An acidic protein surface is an awkward one to bind, because its carboxylates are well solvated and a partner must replace the water it displaces with salt bridges or hydrogen bonds. The site considered here, on a regulator of ribonuclease activity B domain-containing protein from Betaproteobacteria, spread such groups across a helix and a β-sheet with an exposed edge. All structures and binding outcomes were computed, and none was measured.

The target sequence was: MTRYIDFTFLFAEPDEAEAFADDCAELEYQVDISEYDGDDDRYGWIAIVTLKMEPHSAPMTAAEIAMRGFATRHGGRYAGWA

The starting 64-residue minibinder was: MKIEERKTKKGKIYYRVTFKREDGRESVFYLSKKMFERLKGKDPSKITAEENAEYRYELADLLA

In the starting model, the binder's third strand paired with the backbone of target Val31 and Ile33. Its first two strands faced the target's acidic helix, and its second helix lay across the sheet. Each mutant carried replacements in the binder and was compared with the running best, initially this design.

Tyr57→Val + Asp61→Lys made little difference to predicted binding. Tyr57 had rested against target Tyr4 and Thr50, while Asp61 had hydrogen-bonded to target Tyr4 and formed a salt bridge with Lys52. Neither new side chain kept a steady contact, suggesting that these interactions were dispensable or offset by small gains elsewhere.

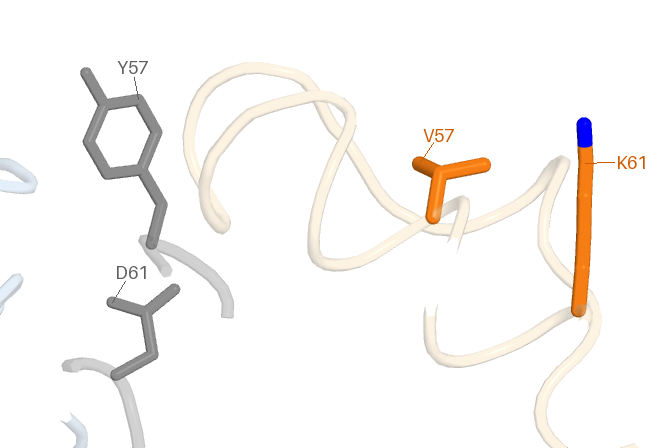
Tyr57→Val + Asp61→Lys, with the old binder overlaid on the new pose, old side chains gray and new ones orange; target residues, blue in the close-ups, are too distant to appear here. In every panel, a dashed line is a polar contact in that particular model; the discussion ignores those that don't recur across predictions.

In the Arg16→Met + Leu31→Phe + Arg56→Phe mutant, interaction with the target was predicted to be disfavoured. No reliable binding mode emerged. Arg16 had paired with target Glu18 and Arg56 with target Asp6, salt bridges that neutral side chains could not reproduce.

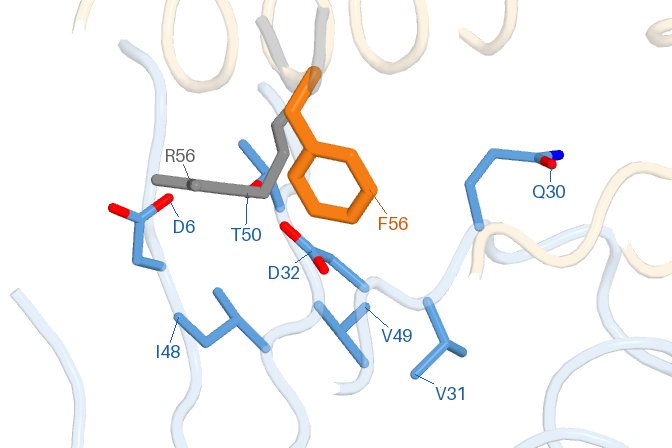
Arg56→Phe, with target Asp6, Asp32, Ile48 and Thr50.

With Arg16→Tyr + Ser27→Ile + Arg56→Leu in place, the binder was predicted to bind far worse. The model could not place it with confidence. Ser27 had only grazed the target, so the loss of the same two arginines was the more obvious explanation, although a bulky isoleucine beside the paired strands may have contributed.

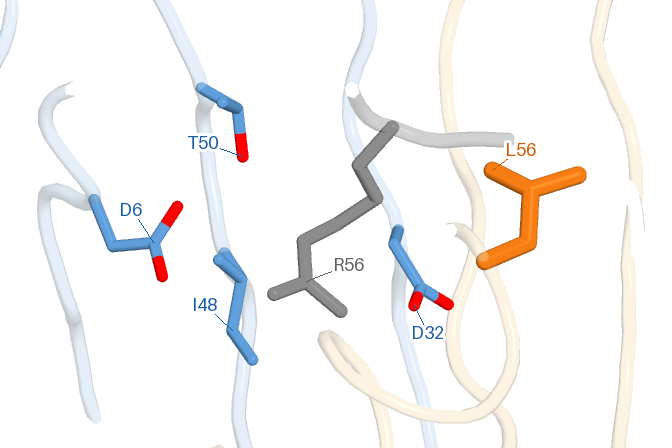
Arg56→Leu, overlaid on the earlier pose, with target Asp6, Asp32, Ile48 and Thr50.

Against the running best, Arg25→His + Leu63→Pro roughly tied on computed binding. Histidine gave up the salt bridge to target Asp37, and proline lost the leucine's contact with target Glu28 and Tyr29. Neither interaction therefore seemed essential.

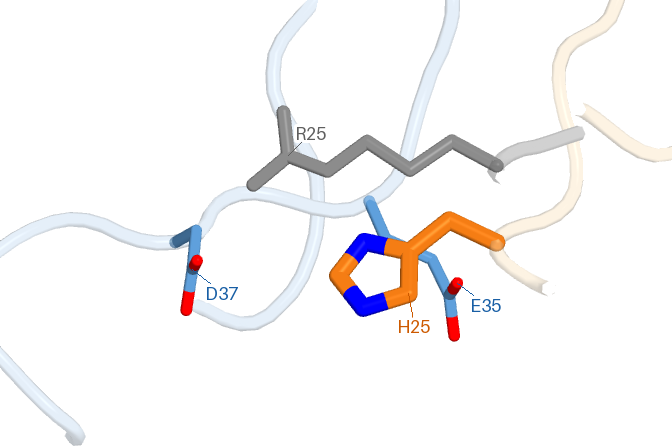
Arg25→His, with target Glu35 and Asp37.

With Val28→Leu + Tyr30→Arg + Asp61→Leu, the binder was expected to bind less tightly. Its placement became uncertain. Val28 and Tyr30 had supplied the backbone hydrogen bonds to the target's edge strand, and the tyrosine ring had covered target Ala21, Val31 and Ile33. A charged arginine may have suited this nonpolar patch poorly.

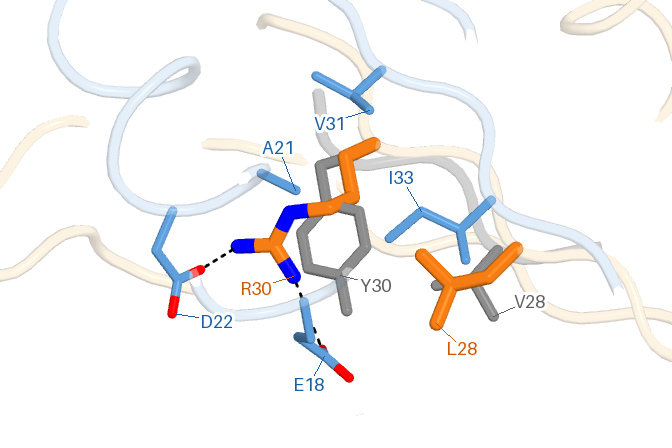
Tyr30→Arg + Val28→Leu, with target Glu18, Ala21, Val31 and Ile33.

Of the running best and the Arg56→Asp + Tyr57→Ala mutant, the better predicted binder was the running best. The mutant had no dependable pose. Since Tyr57 had already been replaced without evident cost, suspicion fell on the aspartate, which would bring negative charge towards target Asp6 and Asp32.

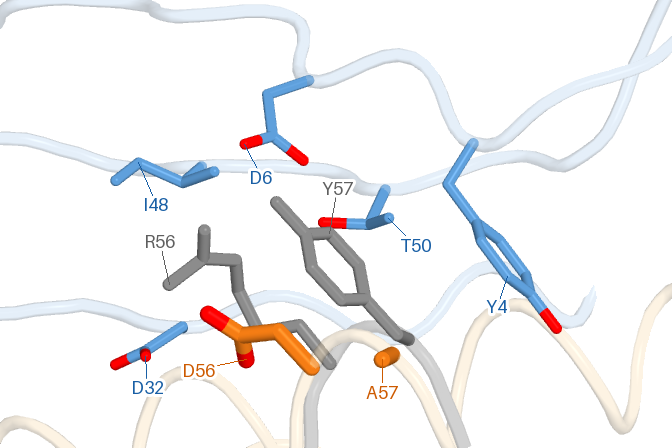
Arg56→Asp + Tyr57→Ala, with target Tyr4, Asp6, Asp32 and Thr50.

Arg25→Leu + Ala64→Met was predicted to impair binding. No trustworthy complex was obtained. Losing the salt bridge to target Asp37 had been tolerated with histidine, so the cause may have been leucine's greasiness among acids or methionine's bulk where Ala64 had met target Lys52.

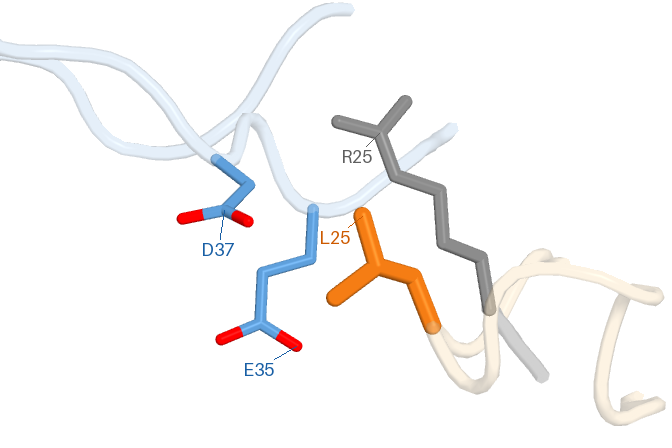
Arg25→Leu, with target Glu35 and Asp37.

In the Arg21→Asp + Tyr30→Val + Leu63→Phe mutant, the predicted interaction was essentially unaffected. Valine, a good strand former, kept the backbone pairing with target Val31 and the contact with Ala21. The salt bridge from Arg21 to target Asp32 vanished and Phe63 met target Gln30, while binder Glu26 gained a backbone hydrogen bond to target Glu35, perhaps in compensation.

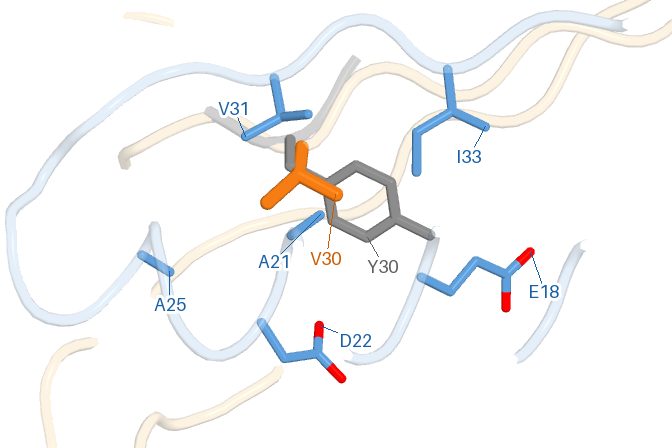
Tyr30→Val, with target Glu18, Ala21, Val31 and Ile33.

Carrying Lys12→His + Leu31→Gln + Asp61→Phe, the binder was predicted to bind worse. Its position was left unresolved. Lys12 had bonded to the backbone of target Glu26 and paired with Glu28, a double role that a shorter, largely neutral histidine would struggle to fill, though the other replacements could also have mattered.

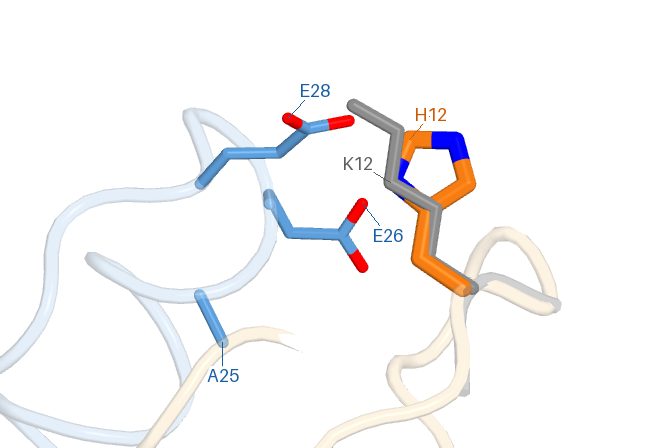
Lys12→His, with target Ala25, Glu26 and Glu28.

Against the running best, Lys10→Glu + Tyr14→Phe + Arg25→Glu lost on predicted binding. The modelled complex was unreliable. Phenylalanine lacked the hydroxyl that had bonded to target Asp22, and the glutamates reversed the charge at positions that had faced target Glu26 and Asp37, presumably causing repulsion.

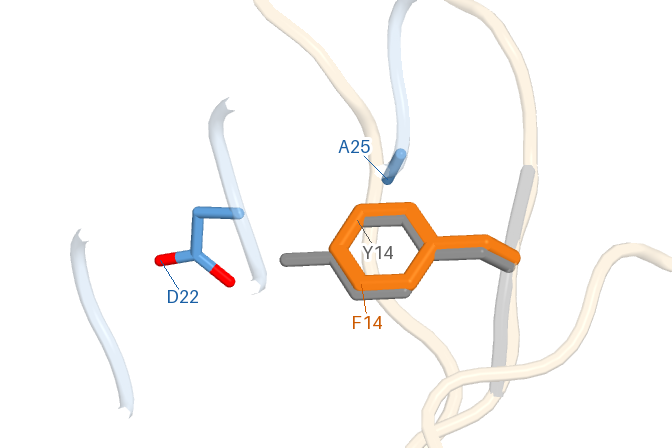
Tyr14→Phe, with target Asp22 and Ala25.

With Tyr30→Arg + Tyr57→Phe + Leu63→Asn, weaker binding was expected. The binder again found no convincing orientation. Positions 57 and 63 had tolerated other changes, which pointed, without proof, to arginine as a poor cover for target Ala21 and Ile33.

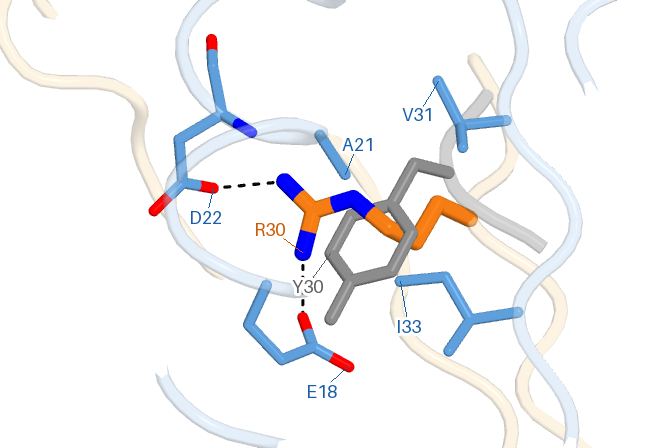
Tyr30→Arg, with target Glu18, Ala21, Val31 and Ile33.

Between the running best and Ser32→Asp + Arg56→Tyr, the prediction favoured the running best. The mutant could not be positioned reliably. Tyrosine could not restore the salt bridge to target Asp6, and aspartate added negative charge where the serine backbone had bonded to target Gln30.

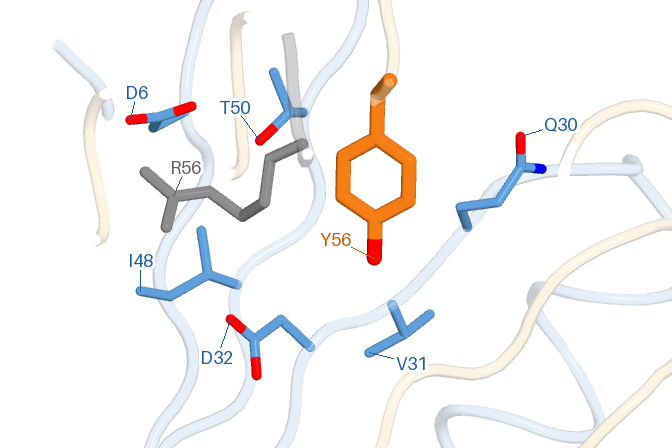
Arg56→Tyr, with target Asp6, Asp32, Ile48 and Thr50.

Arg16→Asn + Leu59→His weakened the modelled binding. No well-defined pose remained. Asparagine forfeited the salt bridge to target Glu18, and histidine put a polar ring where leucine had leaned on target Gln30; either could have been responsible.

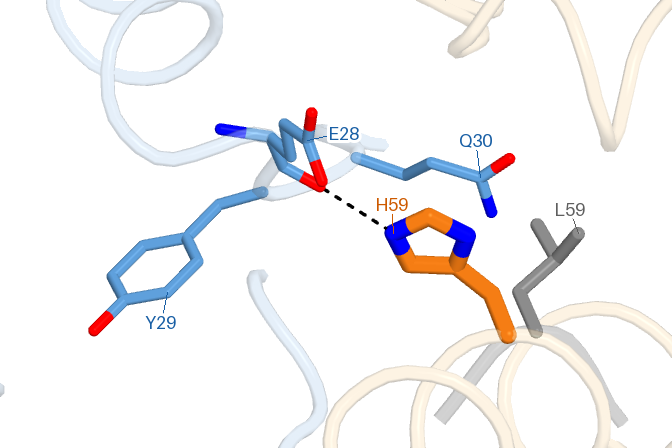
Leu59→His, with target Glu28, Tyr29 and Gln30.

In the Tyr57→Glu + Asp61→Gln mutant, the computed interaction was about unchanged. Neither new residue held onto the target, and binder Arg56 slipped off target Asp32 and Ile48 while keeping its salt bridge. The original contacts with target Tyr4 again appeared expendable.

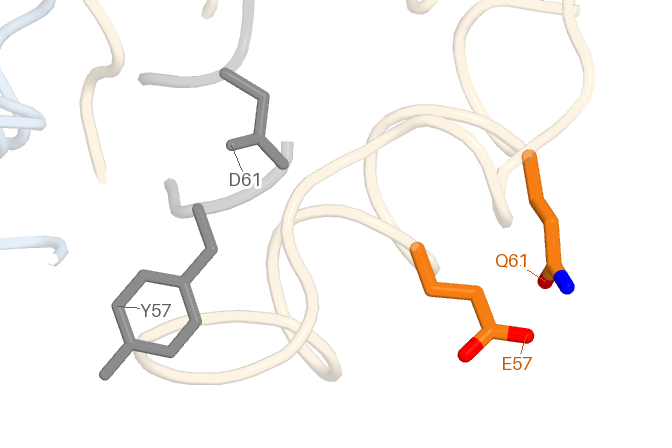
Tyr57→Glu + Asp61→Gln, with the old binder overlaid on the new pose and no target residue near enough to draw.

With Met35→Gln + Tyr57→Arg in place, the binder was predicted to bind far better, and this mutant became the running best. Methionine had merely lain against target Gln30, whereas the glutamine amide hydrogen-bonded to it and to the backbone of target Glu28. Arg57 still touched target Tyr4 and added positive charge, though no salt bridge. Binder Arg56 also gained a backbone hydrogen bond to target Gln30. The new polar bonds offered a reasonable explanation, but neither replacement was tested alone.

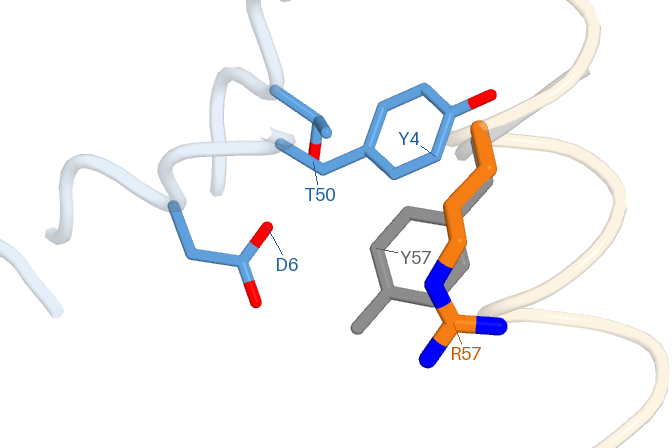
Tyr57→Arg, with target Tyr4, Asp6 and Thr50.

Against this new running best, Arg25→Asn + Asn52→Ala + Leu63→Tyr won on computed binding, and all three replacements were carried forward. Tyr63 kept the leucine's contact with target Glu28 and added a hydrogen bond to it, while binder Tyr30 gained one to target Glu18. These gains may have outweighed two lost hydrogen bonds, from Arg25 to the backbone of target Glu35 and from Asn52 to target Asp32. Asn25 still lay against target Glu35, whereas Ala52 scarcely reached the surface.

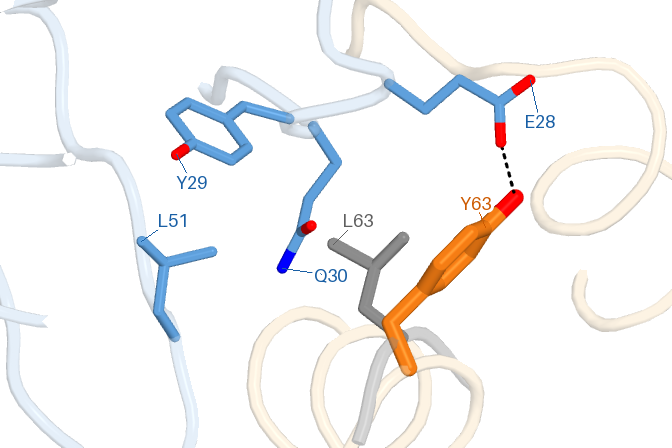
Leu63→Tyr, with target Glu28, Tyr29, Gln30 and Leu51.

With Arg21→Ala + Leu31→Phe, the binder was expected to bind far less tightly. No credible pose survived. In the running best, these residues had only brushed target Ser34 and Gln30, respectively, so their contacts did not explain the result.

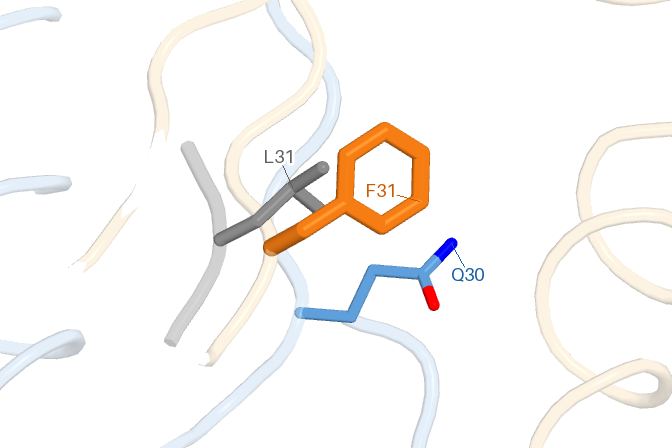
Leu31→Phe, with target Gln30.

Of the running best and Phe29→Val + Arg57→Lys, the running best was by far the better predicted binder. The mutant's docking was uncertain. Valine removed the ring that had covered target Asp32 in the middle of the paired strand, and lysine kept the charge beside target Tyr4 but lacked the flat guanidinium group. Their effects could not be separated.

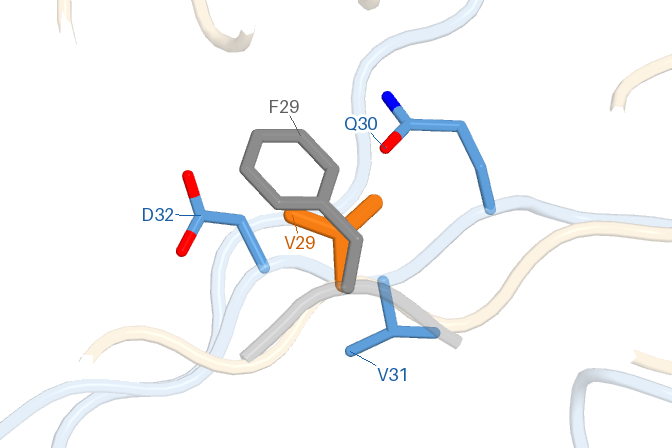
Phe29→Val, with target Gln30, Val31 and Asp32.

The best design overall thus carried Arg25→Asn + Met35→Gln + Asn52→Ala + Tyr57→Arg + Leu63→Tyr. Its interface was modelled with confidence, and its predicted binding was far better than that of the starting design.

Its sequence was: MKIEERKTKKGKIYYRVTFKREDGNESVFYLSKKQFERLKGKDPSKITAEEAAEYRRELADLYA

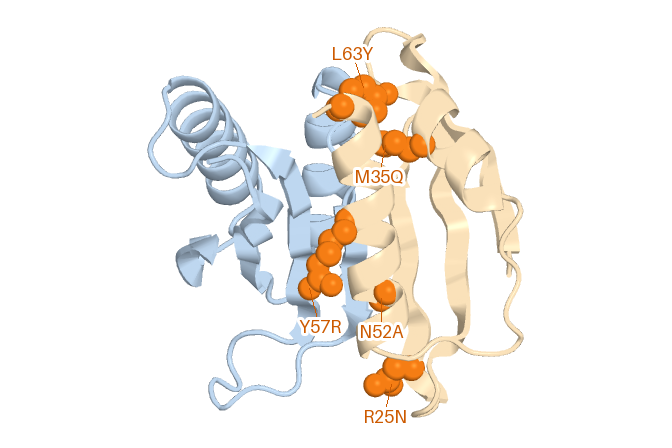
The whole final complex, with the target pale blue, the binder pale orange and side chains that differ from the start as orange spheres.

Although no replacement was isolated, the predictions favoured a binder that paired with the target's edge strand through Val28 and Tyr30, with Phe29 between them and an uncharged side chain at position 30 over target Ala21 and Ile33. They favoured keeping Arg56 against target Asp6 and Asp32, Arg16 against target Glu18, and Lys12 and Tyr14 along the acidic helix and its adjoining loop. The improved designs added neutral hydrogen-bonding groups around target Glu28 and Gln30, from Gln35 and then Tyr63, together with Arg57 beside target Tyr4. Binder positions 25, 57, 61 and 63 accepted several side chains, though not in every combination. The predictions argued against replacing Arg16, Arg56 or Leu31, placing arginine at position 30, or pointing new carboxylates at the target's own.